The binder covers a surface made of a β-strand, the helix face beside it, and part of a basic loop near the end of the target's chain. The target is a PqqD family protein from Streptomycetaceae, and the binder is a nanobody, numbered here sequentially along its chain.

Target sequence: MLTVAPGVHHAHVGGQTAILNVGTGRWVMLDPAASRIWQAIVLRGGVEGLAEEIAIPSGADTAAVHRAIGAAVNGMVDRGLLTDPGALRVRRPWRRKGGGR

Starting nanobody: QVQLVESGGGLVQAGGSLRLSCAASRSIDSILEMGWYRQAPGKQRELVADISGVNIMEYADSVKGRFTIARDNAKNTAYLQMNSLKPEDTAVYYCNAEVFGGREKDLWGQGTQVTVSS

Here is the predicted structure of the unmutated complex.
Amino acid sequence: MLTVAPGVHHAHVGGQTAILNVGTGRWVMLDPAASRIWQAIVLRGGVEGLAEEIAIPSGADTAAVHRAIGAAVNGMVDRGLLTDPGALRVRRPWRRKGGGR
Amino acid sequence: QVQLVESGGGLVQAGGSLRLSCAASRSIDSILEMGWYRQAPGKQRELVADISGVNIMEYADSVKGRFTIARDNAKNTAYLQMNSLKPEDTAVYYCNAEVFGGREKDLWGQGTQVTVSS
Repeated sequence: MLTVAPGVHHAHVGGQTAILNVGTGRWVMLDPAASRIWQAIVLRGGVEGLAEEIAIPSGADTAAVHRAIGAAVNGMVDRGLLTDPGALRVRRPWRRKGGGR
Repeated sequence: QVQLVESGGGLVQAGGSLRLSCAASRSIDSILEMGWYRQAPGKQRELVADISGVNIMEYADSVKGRFTIARDNAKNTAYLQMNSLKPEDTAVYYCNAEVFGGREKDLWGQGTQVTVSS
């Protein structure tokens, strides 16, 4: 079950989502498609069935939508926006992108 | 072997705008994220903005609302629109791309100077 991480605040405006992570001092913006994924997680604790809900009405490839949802969820977790109490060794202790030069 | 090609920097007056571009020298399907970091003299490099392949966009608080990042996945190109520029935005801006697969690491551009005069 995925939940919003501590210190993360969000607001939904105009079909988009703005997320502030107080711990990093960074803002994450989600377009309408990513906002739909975020809302499913906030309301349902996960994305079960979501790929079909998106793909069937739009005629999109369900497998491709499933992969996009997975990538979005991974991106949200890697940014510290979500926590998964059942997470295995998802483990990137993070300094997201290391140093440049 | 892929390189990032940066363009769009320069000198601009406060309140002005610039648009940075960053393109991969070859098409590669494995780019996960693209973005910009900046470094001013005597300061640590800091995130400015990045964007994932699924349009999760992240901004530093200092640029939120003034800068906008966008990505053309088909061209492996990212764009940073910089509006309402301030003297404190003066820095070298480095494009970065995170690549999926194996032991590949982040790719970095050579850097583009942005100078904002009052």

Every structure and every conclusion about binding here comes from computational prediction, not measurement.

At the start, the nanobody's CDR2 runs alongside the target's strand, pairing backbones with W27 and M29, and reaches across to the target's helix at A71, A72, M76 and R79. CDR1, CDR3 and framework residues meet the loop around the target's K97. Substitutions always refer to the binder, and each mutant is built on and compared with the parent, meaning the best design so far.

We begin with V54S in CDR2, where valine rests against the target's A71 and A72. With this substitution, the binder is predicted to track the parent closely. Serine keeps the contact with A72 and gives up A71, which suggests that this small hydrophobic contact contributes little. The parent stays.

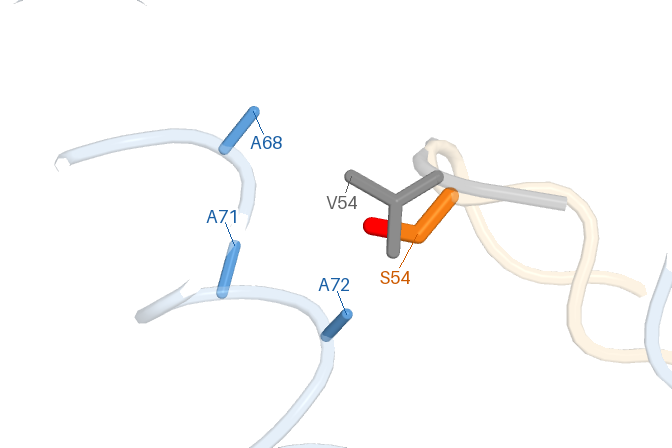
V54S beside the target's A68, A71 and A72, with the old side chain gray, the new one orange and target residues blue. Throughout, dashed lines are the polar contacts of just the one model drawn; the discussion ignores those that don't recur across predictions.

E58A changes a CDR2 glutamate that lies against the target's V28 and forms salt bridges with its R26, R79 and R96. The mutant is predicted to be a far looser binder than the parent, and no reliable pose emerges. Alanine has neither the reach nor the charge to join these arginines, so the glutamate probably anchors the interface. We keep E58.

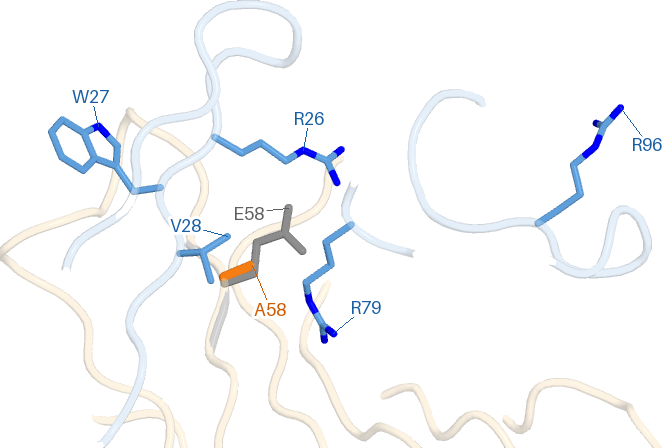
E58A with the target's R26, W27, V28, R79 and R96.

In N55F/E98R, the CDR2 asparagine starts out hydrogen-bonded to the target's D31, while the CDR3 glutamate only grazes the target's R92 and K97. When you put both in, predicted affinity falls. F55 bonds to D31 through its backbone and touches the target's A72, while the binder's V54 loses its helix contacts. R98 meets the target's W94 but brings positive charge near K97. Either the displaced valine or the repulsion could be responsible, and neither substitution is kept.

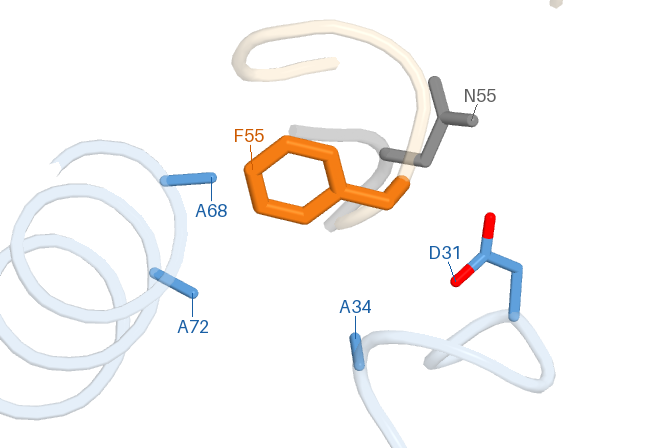
N55F with the target's D31, A34, A68 and A72.

V54I/Y59R pairs the valine at the target's helix with a CDR2 tyrosine that bonds to the backbone of the target's W27 and leans on M29. With both included, the binder is expected to underperform the parent badly, and its placement becomes uncertain. Replacing an aromatic ring with a cation beside an already basic surface is a plausible cause, though the two effects cannot be separated. The pair is dropped.

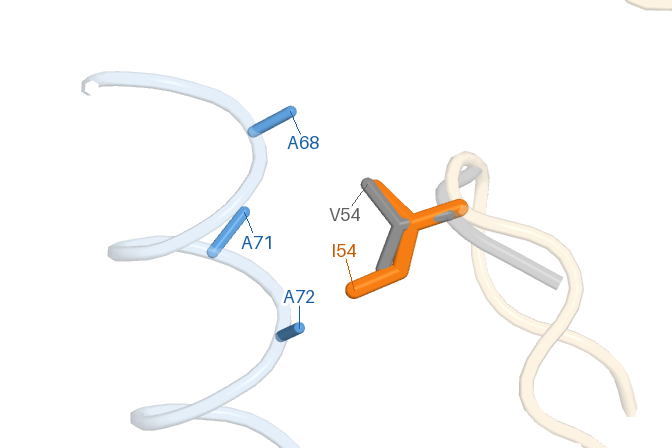
V54I, laid onto the parent's pose, with the target's A68, A71 and A72.

Next comes E33V in CDR1, where glutamate forms salt bridges with the target's R79 and K97. The result is a tighter predicted binder than the parent. Valine only brushes the target's R79 and R96, so new contacts do not explain the gain. Burying a carboxylate costs hydration, and with the binder's D50 and E58 already engaging R79, another acid may not repay that cost. This mutant becomes the parent.

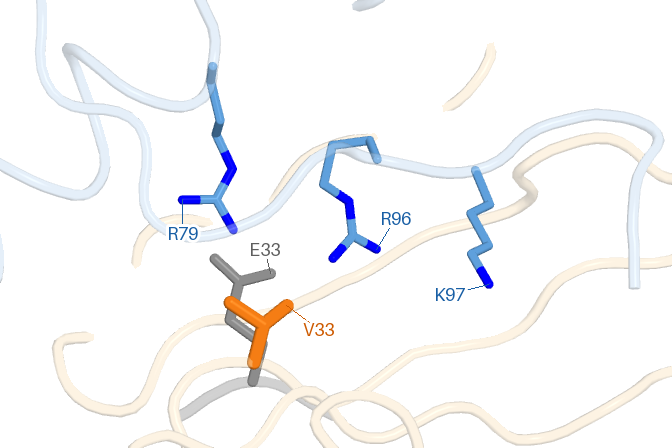
E33V with the target's R79, R96 and K97.

E58Y/E98M replaces two acids. E58 bridges the target's R26 and R79, while E98 now pairs with the target's R96 and sits near its like-charged D78. When both go in, predicted affinity drops sharply and no dependable pose is found. The alanine result makes the lost charge at 58 the leading suspect, although E98M may contribute. The parent is unchanged.

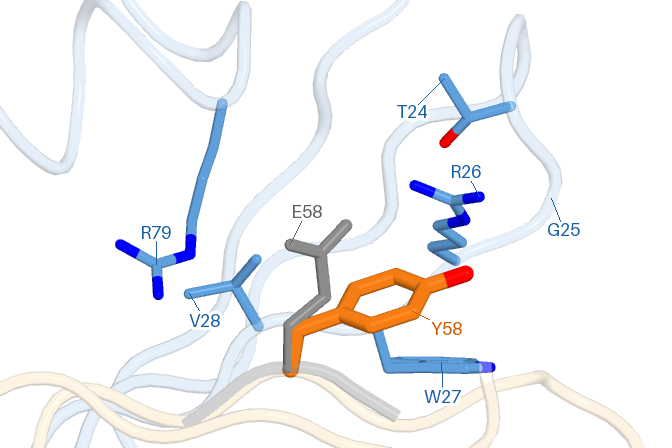
E58Y, laid onto the parent's pose, with the target's R26, W27, V28 and R79.

K105V alters a CDR3 lysine with no lasting target contact. With valine there, the binder should track the parent closely in predicted affinity. Valine makes no steady contact either. A salt bridge between the binder's D50 and the target's R96 disappears at no evident cost, so that pairing seems dispensable. We retain the lysine.

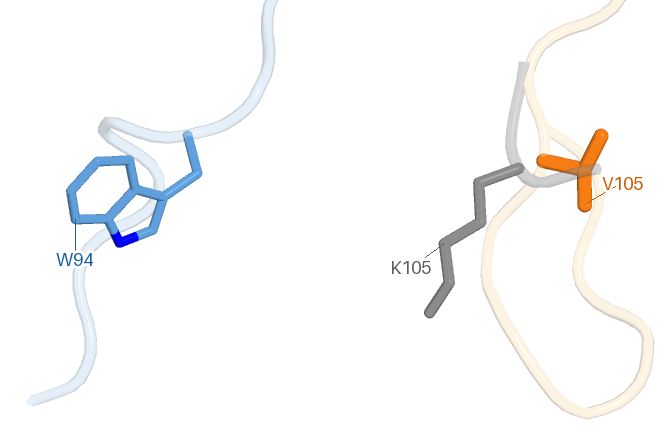
K105V with the target's W94.

N55V tests, on its own, the asparagine that touches and hydrogen-bonds to the target's D31. This mutant is modelled as a much looser binder than the parent. Valine still touches D31 and bonds to it through the backbone, and the binder's D50 again loses the target's R96. Those modest changes hardly account for so large a drop. Asparagine accommodates turn conformations that β-branched valine resists, so loop shape may be the issue. N55 stays.

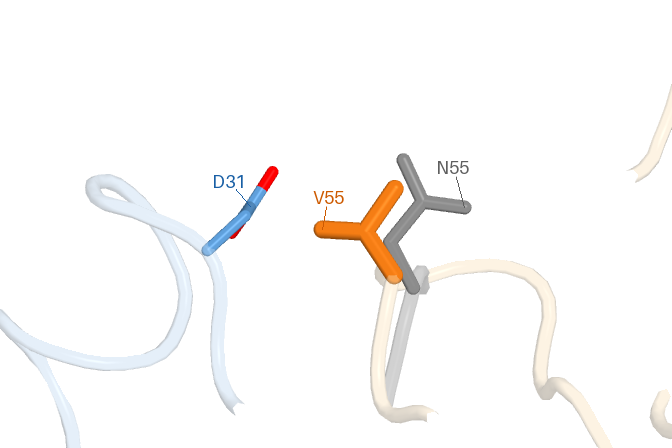
N55V with the target's D31.

F100W enlarges a CDR3 aromatic residue that has no persistent partner on the target. When you put tryptophan in, predicted affinity holds. The larger ring finds no partner either, so its added surface apparently goes unused, and it is not carried forward.

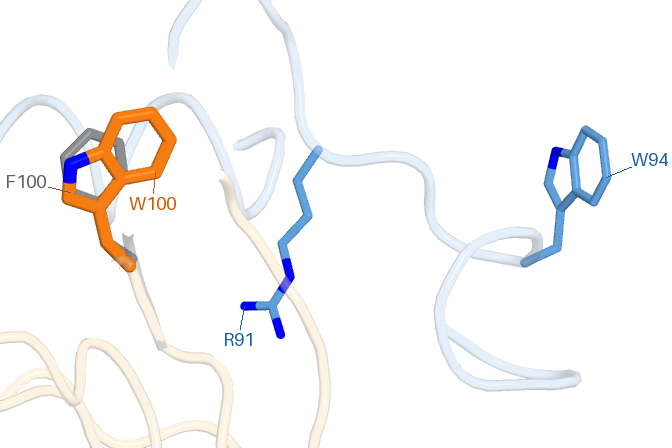
F100W with the target's R91 and W94.

M57V falls within the paired strand of CDR2, where methionine both bonds to the backbone of the target's M29 and lies against that residue. With this substitution, the binder is predicted to fall far short of the parent and lacks a well-defined pose. Valine generally suits β-strands, so the likelier problem is losing the long, flexible side chain that fits against M29. We keep the methionine.

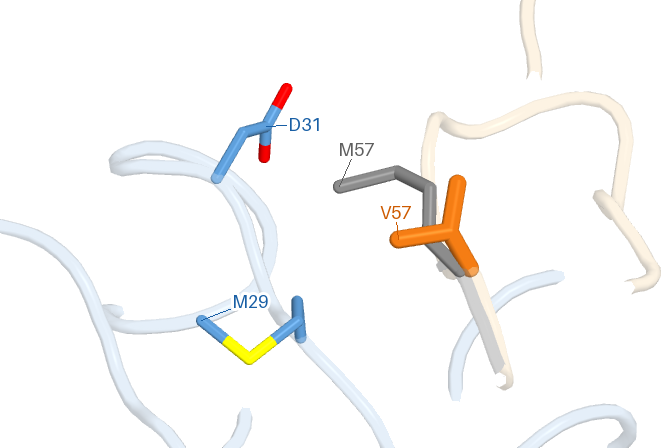
M57V with the target's M29 and D31.

Y59I/F100I changes the tyrosine that engages the target's W27 and M29, along with the phenylalanine that has no steady contact. The mutant is a far weaker predicted binder, with no trustworthy placement. Both mutants lacking Y59 have now lost their pose, which suggests that its ring supports the strand pairing, though each carried a second substitution. The parent stands.

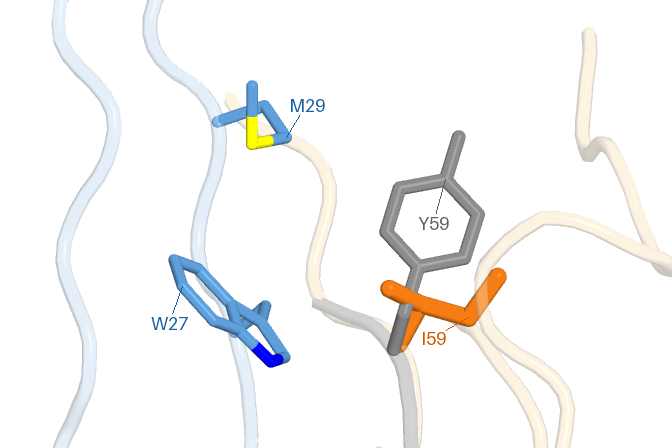
Y59I with the target's W27 and M29.

In V54Y/E98L, the valine being replaced touches the target's A72, and the glutamate pairs with the target's R96 while lying near D78. When you introduce both, predicted affinity falls. The pose shifts, leaving Y54 just brushing the target's D31 and L98 against its R95. The binder's N96 gains a hydrogen bond to R95 and its E104 a salt bridge to the target's R92, while its D50 loses R96. Tyrosine may be too bulky for the helix face, with the new loop contacts failing to compensate. Neither substitution is kept.

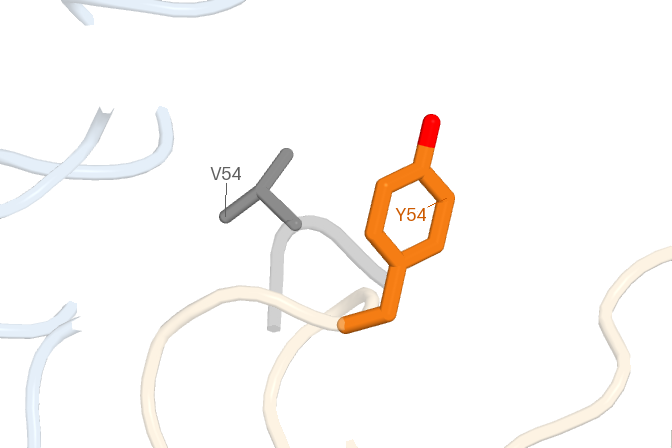
V54Y, with the parent laid onto the mutant's pose and no target residue close enough to draw.

I56V shortens a CDR2 isoleucine nestled among the target's L30, A72, M76 and R79. With valine in its place, the binder is expected to underperform the parent by a wide margin, and no convincing pose remains. Only one carbon is removed, which suggests that this largely hydrophobic pocket between strand and helix needs to be filled closely. I56 stays.

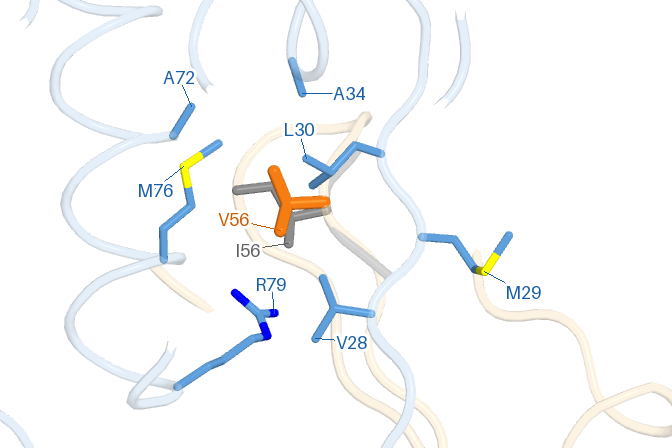
I56V with the target's V28, L30, A72, M76 and R79.

F100T puts a small polar residue in place of the CDR3 phenylalanine, which still has no stable target contact. The result is predicted to bind more tightly than the parent. Threonine makes no steady contact either, so the interface offers no direct explanation, and an effect on the loop's conformation is one possibility. This mutant becomes the parent.

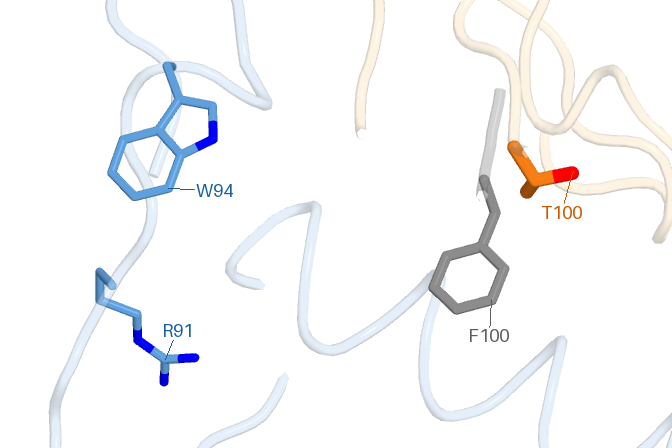
F100T with the target's R91 and W94.

G53E/E98D changes a CDR2 glycine with no regular target contact and shortens the CDR3 glutamate, which in this parent only skims the target's R95 and K97. When you put both in, predicted affinity rises. E53 lightly touches the target's A71, and D98 forms a salt bridge with R95. The binder's N55 loses its contacts with the target's D31, so that hydrogen bond appears not to be essential. More negative charge may suit this basic target, but neither substitution can claim the gain alone. Both pass into the new parent.

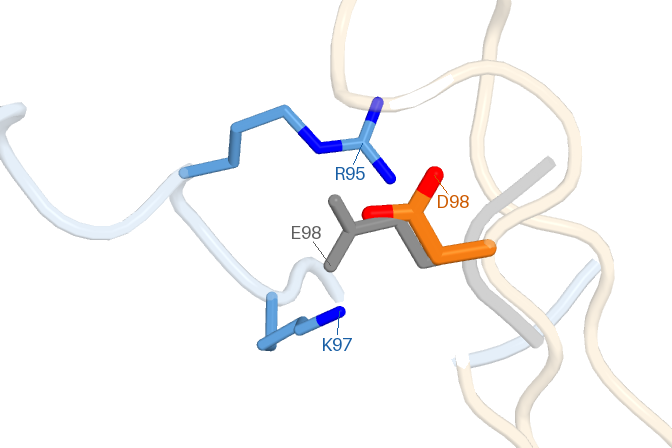
E98D with the target's R95 and K97.

V54A/E58Y replaces a valine now touching the target's A68, A71 and A72, and the glutamate bridging the target's R26 and R79. With this pair, the binder is predicted to trail the parent badly and has no settled pose. Since serine was tolerated at 54 earlier, the likelier cause is again the missing carboxylate at 58. The pair is set aside.

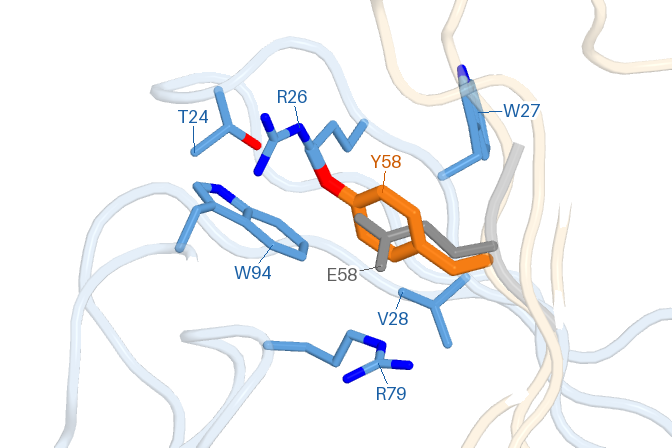
E58Y with the target's R26, W27, V28, R79 and W94.

V54I/E58G changes the same two residues, the valine on the target's helix and the glutamate between its arginines. This mutant is a far looser predicted binder than the parent. I54 touches the target's A71 and A72, but G58 only grazes W27, V28 and R79, and its salt bridges are gone. The binder's I56 gains a backbone hydrogen bond to R79 and loses the target's M76. As with alanine and tyrosine, losing the acid at 58 probably dominates. We keep the parent.

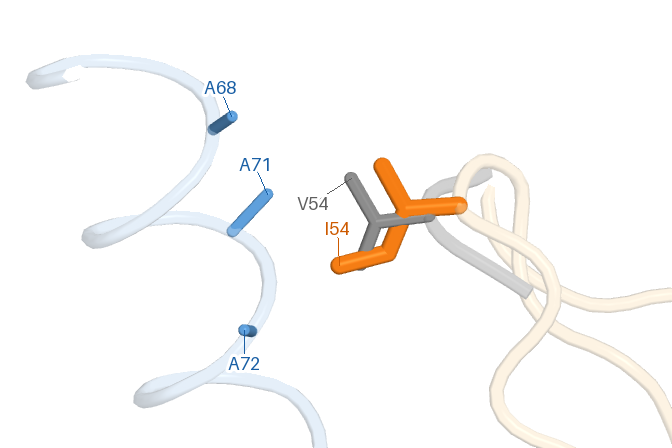
V54I with the target's A68, A71 and A72.

D98W exchanges the CDR3 aspartate, salt-bridged to the target's R95, for a large aromatic residue. When you put it in, predicted affinity holds. Tryptophan makes only glancing contact with the target's R96, so the R95 bridge seems optional and is unlikely to be the whole reason for the G53E/E98D gain. The parent keeps D98.

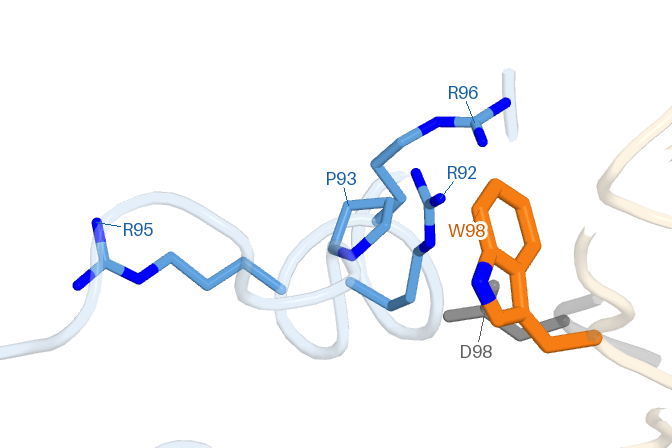
D98W with the target's R92, P93, R95 and R96.

The best design overall carries E33V/G53E/E98D/F100T. It is predicted to bind far better than the starting nanobody, with a confidently modelled interface.

Final nanobody: QVQLVESGGGLVQAGGSLRLSCAASRSIDSILVMGWYRQAPGKQRELVADISEVNIMEYADSVKGRFTIARDNAKNTAYLQMNSLKPEDTAVYYCNADVTGGREKDLWGQGTQVTVSS

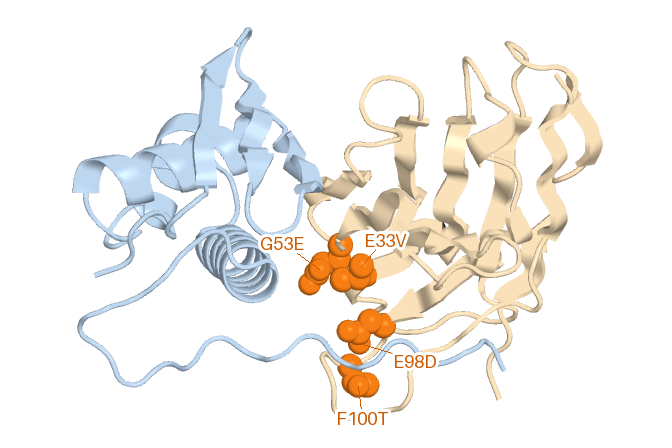
The whole final complex, with the target pale blue, the binder pale orange and side chains that differ from the start shown as orange spheres.

For this target, the predictions favor a binder whose CDR2 core is left intact. Position 56 wants isoleucine to fill the pocket at the target's L30, A72 and M76, and position 58 wants glutamate between the target's R26 and R79. Methionine at 57 and, less certainly, tyrosine at 59 support pairing with the target's strand at W27 and M29. Asparagine is preferred at 55, perhaps for loop shape. Around this core, the binder's D50 pairs with the target's R79, its D61 and K64 meet W27, and its Y37, N96, D106 and W108 gather around the target's K97, although none of these was varied.

The predicted gains lie at the edges: valine rather than glutamate at 33, threonine rather than an aromatic ring at 100, and acids at 53 and 98 introduced together. Serine is tolerated at 54, tryptophan at 98 and valine at 105. The predictions argue against shortening 56 or 57, neutralizing 58 or putting valine at 55, and more tentatively against tyrosine at 54 or arginine at 98. They also caution against valuing every salt bridge equally, since those made by E58 appear central while several others can be given up without predicted loss.